A nanobody against a FadR/GntR family regulator

The starting design is a 112-residue nanobody that sits against a mostly helical surface of its target, a FadR/GntR family transcriptional regulator from Sulfitobacter indolifex. All structures and binding effects here come from computation, with nothing measured. Residues are numbered sequentially along each chain, not by an antibody scheme.

Target: MTSTERRRLLKQTIVARRGVEIMIAELAVAEATDAALDGVESYLKHADSDLVRTKLAHAIDLEFEKKVAWATGNPYVAALQDEAHRYFRAVWEAEKIMPHSADVRSAQHWEILASLRARDSKRAVELMTAHLDAQGLGNNPSN

Starting nanobody: EVQLVESGGGLVQAGGSLRLSCVASGIPVSELHVAWYRQPPGNERDWVATIIRNNLNYADSVKGRFTVSRDNAKNTLYLQMNSLEPEDTATYYCWDFRNNIWGQGTLVTVSS

A model of the two together, with the target as the first chain:
């Protein structure tokens, strides 16, 4: 498979993933309890202690998005996301794209959580869309 | 215990400026992840601006007119609001979304 073919496949997985992640963000605004969002917050506080480690990783970290999906309380939505993540990760890792700055990714995750707590659906969709576009719609993420 | 107290709201003519303060206690302001939200009379809260460490974001409606800053010595966040318009009339809240603490709000009224 050529590099051009892999890039086309990557774009297709991003399209599928975007649909799932935006649906999840909207569902979390509507359905995630404050207690479930406390779990996402706890994850982010722990993940911040590992910022330097994720900068050196060659694999994309999708754990935040998984926490958000589970916070909806809907296991069928979490299963759809898991499938979309598998397709995306397989192609993304084959492209050897460098991850974003860990600090920038952390800030993006915290802003998404803030929009969920504020029940701000418009902001949640905007933030999730920008986060996903940064992961794969540019050629190499700028370092 | 962490507390946030906003101040600096008031009545101002269109085109004028105000600086809102958000004084933090119980935690260094440098450790906060803060968003400013505003609630126009009779409407939902709208996002205004966010500061997380050195990452700053502004709503399109306030870009170029509003600036967020931090003064660690005074343990205070500021929202500088310039070129105010009547549409900026709202109660403004600072919110530490790292610890989920809201301030009480400060009312800004912009007269035409």
């Amino acid at each position: 498979m050529t590099s051009t073919e892999r890039r086309r496949l990557l774009k297709q997985t991003i399209v599928a993933r975007r649909g799932v992640e935006i649906m999840i963000a909207e569902l979390a605004v509507a359905e995630a309890t404050d207690a479930a969002l406390d779990g996402v917050e706890s994850y982010l506080k722990h993940a911040d202690s590992d910022l330097v480690r994720t900068k050196l990783a060659h694999a994309i970290d999708l754990e935040f998005e998984k926490k958000v999906a589970w916070a909806t309380g809907n296991p069928y939505v979490a299963a759809l996301q898991d499938e979309a993540h598998r397709y995306f990760r397989a192609v993304w890792e084959a492209e050897k794209i460098m991850p974003h700055s860990a600090d920038v990714r952390s800030a993006q995750h915290w802003e998404i959580l803030a929009s969920l707590r504020a029940r701000d659906s418009k902001r949640a969709v905007e933030l999730m869309t920008a986060h996903l576009d940064a992961q794969g719609l540019g050629n190499n993420p700028s370092n | 215990e962490v507390q946030l107290v906003e101040s600096g709201g008031g009545l101002v003519q269109a085109g004028g400026s105000l600086r809102l303060s958000c004084v933090a206690s119980g935690i260094p302001v440098s450790e906060l992840h803060v968003a400013w939200y505003r609630q126009p009379p009779g409407n939902e809260r709208d996002w205004v601006a966010t500061i997380i460490r050195n990452n700053l974001n502004y709503a399109d409606s306030v870009k170029g007119r509003f600036t967020v800053s931090r003064d660690n010595a005074k343990n205070t966040l500021y929202l500088q609001m310039n070129s105010l318009e009547p549409e900026d009339t709202a109660t403004y809240y600072c919110w530490d979304f790292r610890n989920n603490i809201w301030g009480q709000g400060t009312l800004v009224t912009v007269s035409s």

The nanobody's H33 in CDR1 rests on target W110. In CDR2, T50 and N57 hydrogen-bond to target E111, I52 and N55 lie against A107, and D103 takes a hydrogen bond from N55 and a salt bridge from R53. In CDR3, W95 covers target A114, R117 and A118, F97 meets W110 and A114, and R98 lies along K45 and W110. From the framework, Y37 touches target A118 and hydrogen-bonds to D120, while W47 leans on R123.

Each variant is made from the best design so far, the incumbent, and compared with it. Mutations are always in the nanobody.

1. What do N55W in CDR2 and N100W in CDR3 do together? The modelled interface deteriorates sharply. N55 has a hydrogen bond to target D103 and touches A107, while N100 only grazes R117. With both tryptophans, the nanobody has no reliable placement. Their bulk may be hard to accommodate, but neither can be blamed individually.

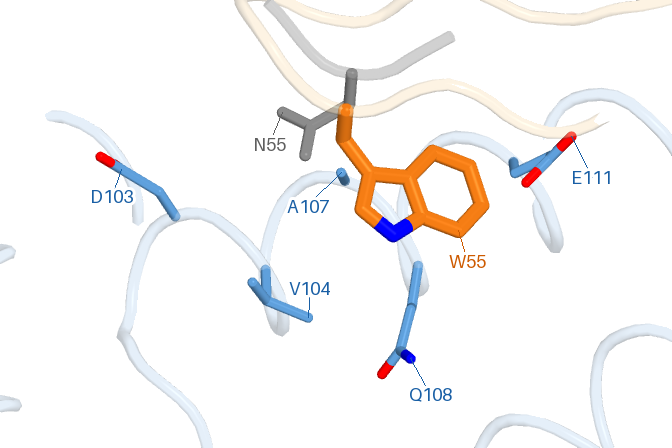
N55W is shown near target D103, A107 and E111, with the old side chain gray, the new one orange and target residues blue. Here and below, any dashes link polar atoms that lie close in one sampled model; the discussion ignores those that don't recur across predictions.

2. How does the design respond to I52L in CDR2 with R98N in CDR3? A large deterioration of the modelled interface follows, and the pose becomes uncertain. In the incumbent, I52 rests on target A107, and R98 lies against K45 and W110, with a backbone hydrogen bond to K45. Asparagine is probably too short to cover the same surface, though this pair cannot separate the two effects.

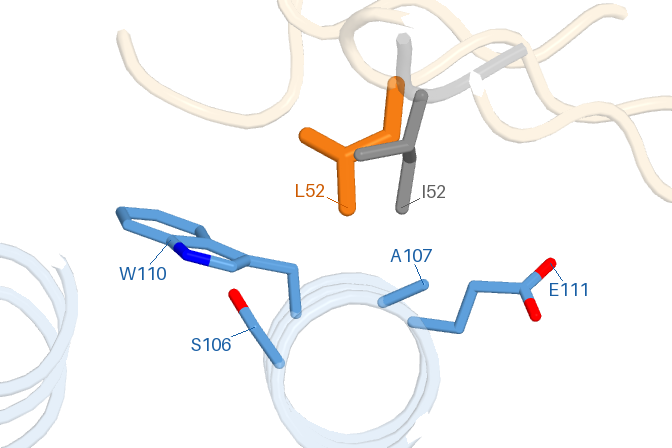
I52L is shown with target S106, A107, W110 and E111.

3. What happens with R53S in CDR2? The modelled interface deteriorates greatly. Arginine forms a salt bridge with target D103, whereas the serine variant finds no dependable pose. Serine has neither the charge nor the reach for that pairing, which may explain the loss.

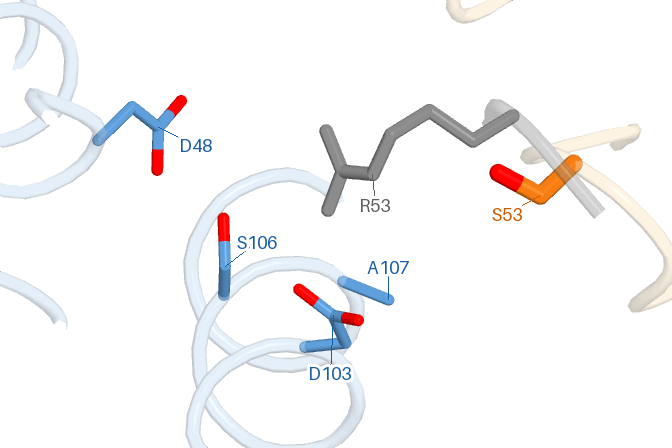
R53S is shown with target D48, D103, S106 and A107.

4. What does I52L do alone? By itself it makes the modelled interface deteriorate severely, leaving the placement unresolved. Leucine is as large and as greasy as isoleucine but branches one carbon farther out, so the fit against target A107 seems to depend on shape. This mutation could account for the result of variant 2, leaving the effect of R98N unknown.

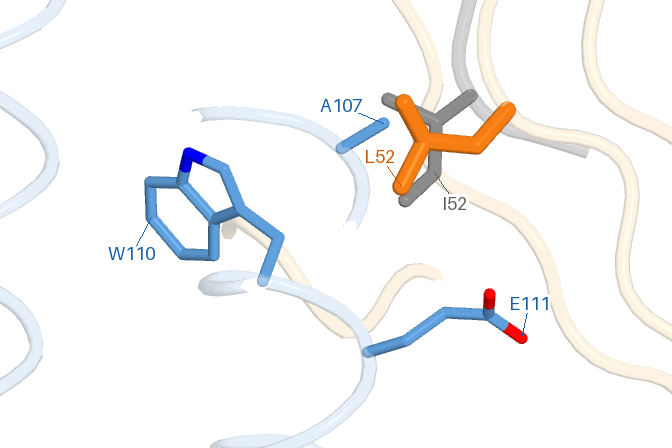
I52L is shown with target A107, W110 and E111.

5. How does T50E in CDR2 fare? The modelled interface deteriorates by a wide margin. T50 touches target E111 and hydrogen-bonds to it, but with glutamate the nanobody cannot be placed with confidence. A longer, negative side chain beside E111 would be expected to crowd and repel it.

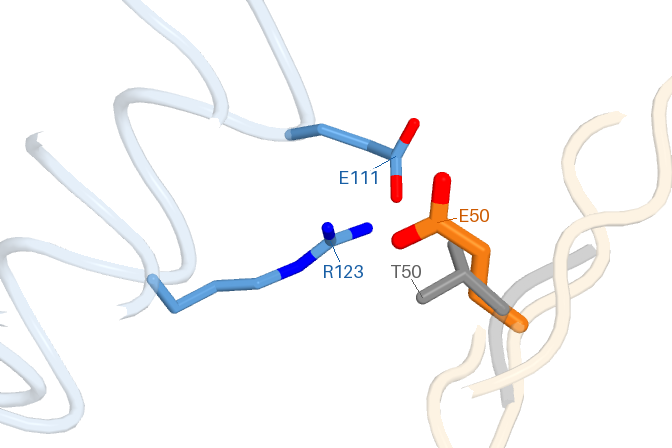
T50E, laid onto the earlier design's pose, is shown with target E111 and R123.

6. What is the effect of R53I in CDR2? Here the modelled interface deteriorates heavily, and no clear pose emerges. Isoleucine offers more bulk than serine but is equally unable to form a salt bridge with target D103. The missing positive charge is a likely common cause.

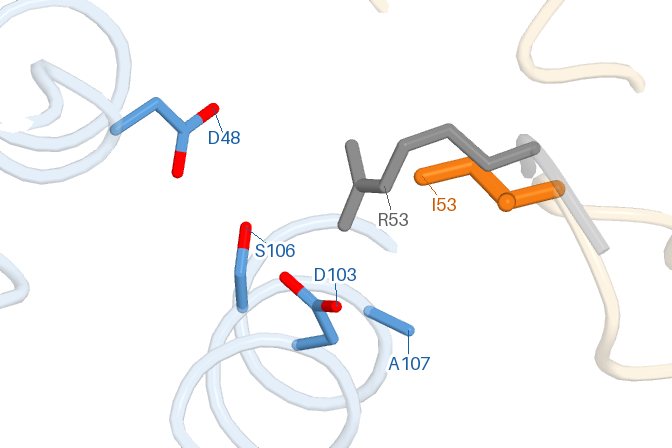
R53I is shown with target D48, D103, S106 and A107.

7. What comes of H33L in CDR1? The result is a steep deterioration of the modelled interface. Histidine sets a flat aromatic ring against target W110, while the leucine variant has no settled position. This suggests that the tryptophan calls for a ring, and that hydrophobicity alone is not enough.

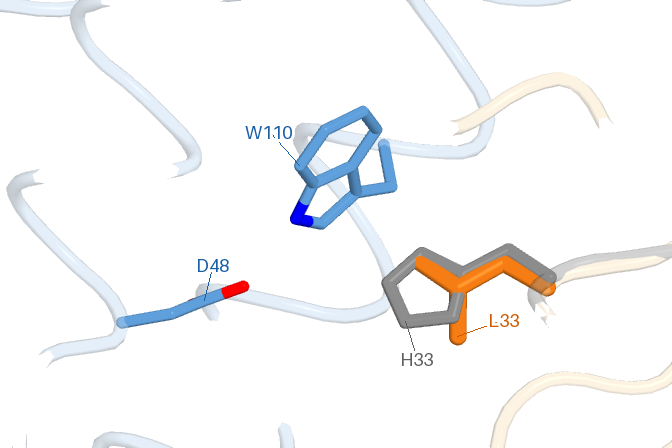
H33L is shown with target D48 and W110.

8. What does N99S in CDR3 change? The modelled interface deteriorates, though less than in the preceding variants. N99 merely brushes target K45, yet with serine the pose is in doubt. So faint a contact does not explain the outcome.

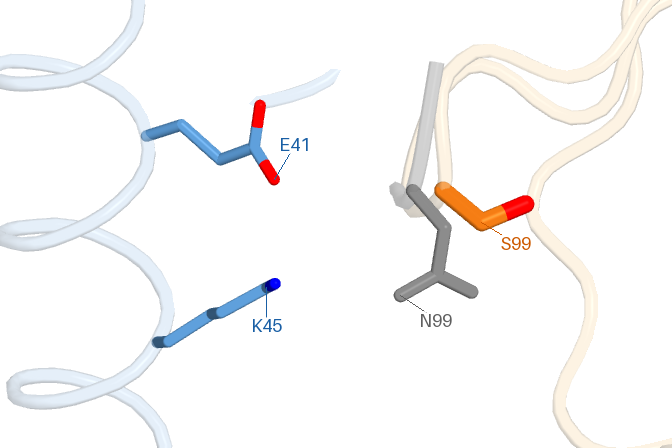
N99S is shown with target E41 and K45.

9. What happens when N99F and N100I enter CDR3 together? The modelled interface deteriorates drastically, with no trustworthy pose. The two asparagines only skim target K45 and R117, respectively, so lost contacts say little. Hydrophobic replacements may suit these charged surroundings poorly or alter the loop, and their separate effects are unknown.

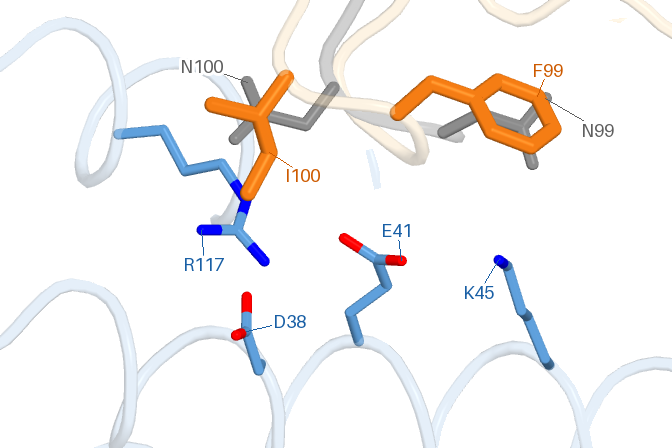
N99F and N100I, laid onto the earlier design's pose, are shown with target E41, K45 and R117.

10. How do R98K and N99K in CDR3 play out? Together they cause the modelled interface to deteriorate greatly, and the placement is unclear. Lysine keeps the charge of R98 but lacks its flat guanidinium group, which may help it lie against target W110. K99 also adds positive charge near target K45. Either mutation could be responsible, and the starting design remains the incumbent.

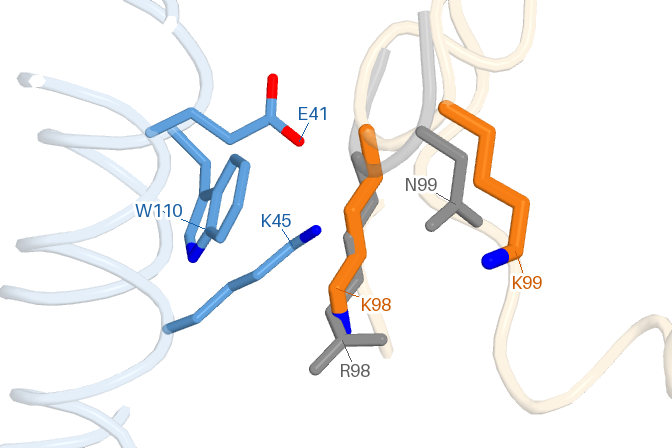
R98K and N99K are shown with target E41, K45 and W110.

11. What does E31K in CDR1 do? The modelled interface improves, and this variant becomes the incumbent. Neither glutamate nor lysine makes lasting contact with the target, so direct contacts do not explain the gain. The charge reversal might suit the acidic parts of the site from a distance.

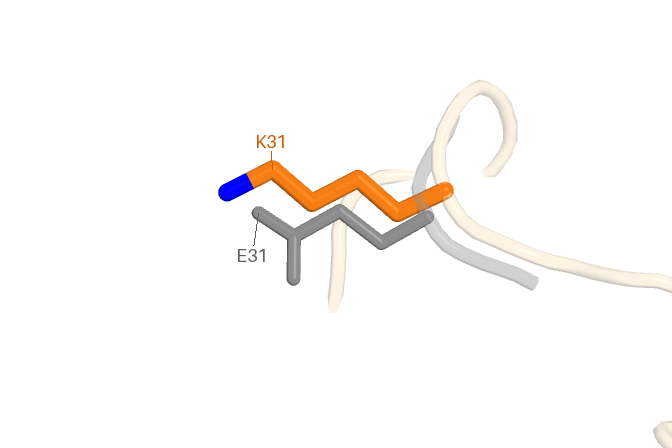
E31K is shown with no target residue close enough to be drawn.

12. With K31 in place, what does R53L in CDR2 do? The modelled interface deteriorates sharply. The incumbent's R53 holds target D103 by a salt bridge and a hydrogen bond to its backbone, while the leucine variant lacks a credible pose. As with serine and isoleucine, removing the charge is the likely cause. R53 stays.

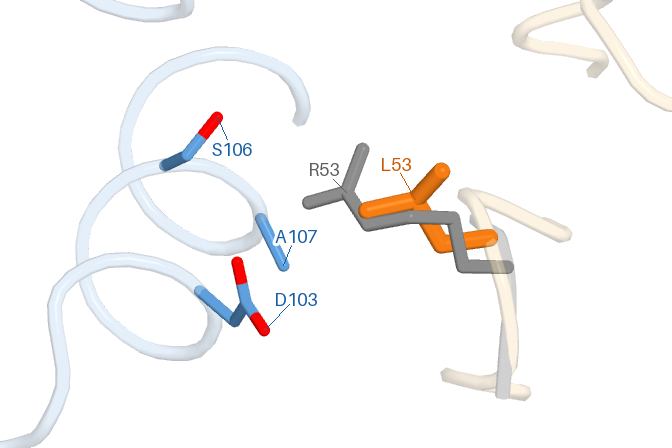
R53L is shown with target D103, S106 and A107.

13. What follows from N55R in CDR2? It improves the modelled interface and joins K31 in the new incumbent. Position 55 gives up its contacts with target D103 and A107 for a salt bridge with E111. Its neighbours adjust: R53 leaves target D103 for a salt bridge with D48, I52 gains contact with W110 and E111, and T50 loses its hydrogen bond to E111. The long, positive arginine appears well matched to this acidic surface, though the gain may come from the whole rearrangement.

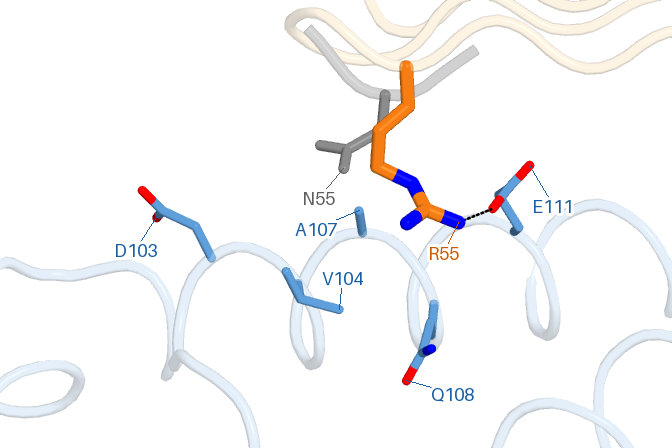
N55R is shown with target D103, A107, Q108 and E111.

14. How does R53K in CDR2 compare? The modelled interface holds about level, so the incumbent stays. Arginine has a salt bridge with target D48 and a hydrogen bond to S106. Lysine pairs with D103 instead and comes close to the like charge of the target's own R53. Meanwhile, nanobody R98 gains a salt bridge with D48, and I52 loses contact with W110. These changes seem to balance, suggesting that a positive charge matters more here than its exact partner.

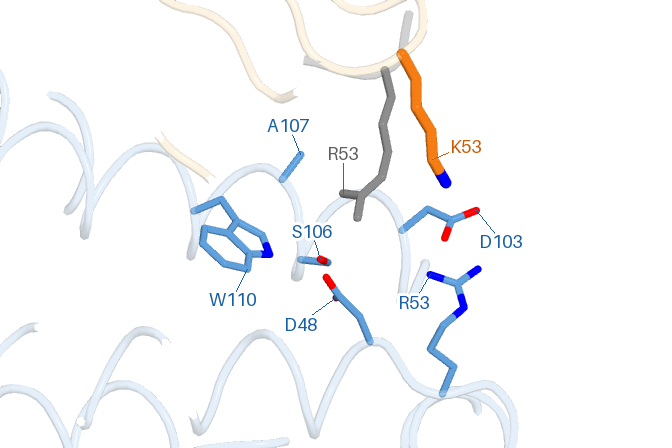
R53K is shown with the target's D48, R53, D103 and S106.

15. What do H33F in CDR1 and N57D in CDR2 do together? With this pair the modelled interface improves, and both are kept. F33 rests on target W110 as histidine did, preserving the ring that leucine lacked. Position 57 trades a hydrogen bond to target E111 for a salt bridge with R123. Both make chemical sense, but neither is tested alone, so the credit belongs to the pair.

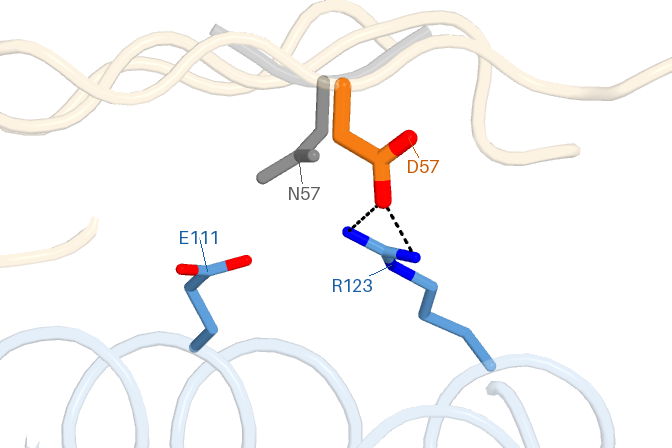
N57D is shown with target E111 and R123.

The best design overall is variant 15, carrying E31K, H33F, N55R and N57D. Its modelled interface improves greatly on the starting one and is predicted with confidence.

Final nanobody: EVQLVESGGGLVQAGGSLRLSCVASGIPVSKLFVAWYRQPPGNERDWVATIIRNRLDYADSVKGRFTVSRDNAKNTLYLQMNSLEPEDTATYYCWDFRNNIWGQGTLVTVSS

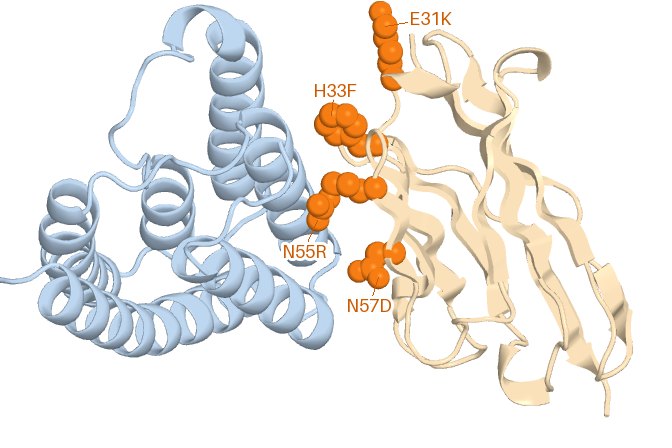
The final complex is shown with the target pale blue, the nanobody pale orange and the side chains that differ from the start as orange spheres.

What does this target want from a binder? The predictions favor close packing along the helix that runs through target A107, W110, A114 and A118, with an aromatic ring at nanobody position 33 and isoleucine at 52. The nanobody's W95, F97, Y37 and W47 also carry contacts from start to finish, although no variant tests them.

Around that packing, the predictions favor matched charges: a positive side chain at 53 for target D48 or D103, and arginine at 55 for E111. Aspartate at 57, facing target R123, is favored in combination with F33. Lysine at 31 is also favored, without a steady contact.

The predictions argue against uncharged residues at 53, leucine at 33 or 52, and glutamate at 50 beside target E111. They also favor leaving R98, N99 and N100 alone: every variant that alters them fares worse, although only N99S is tested singly.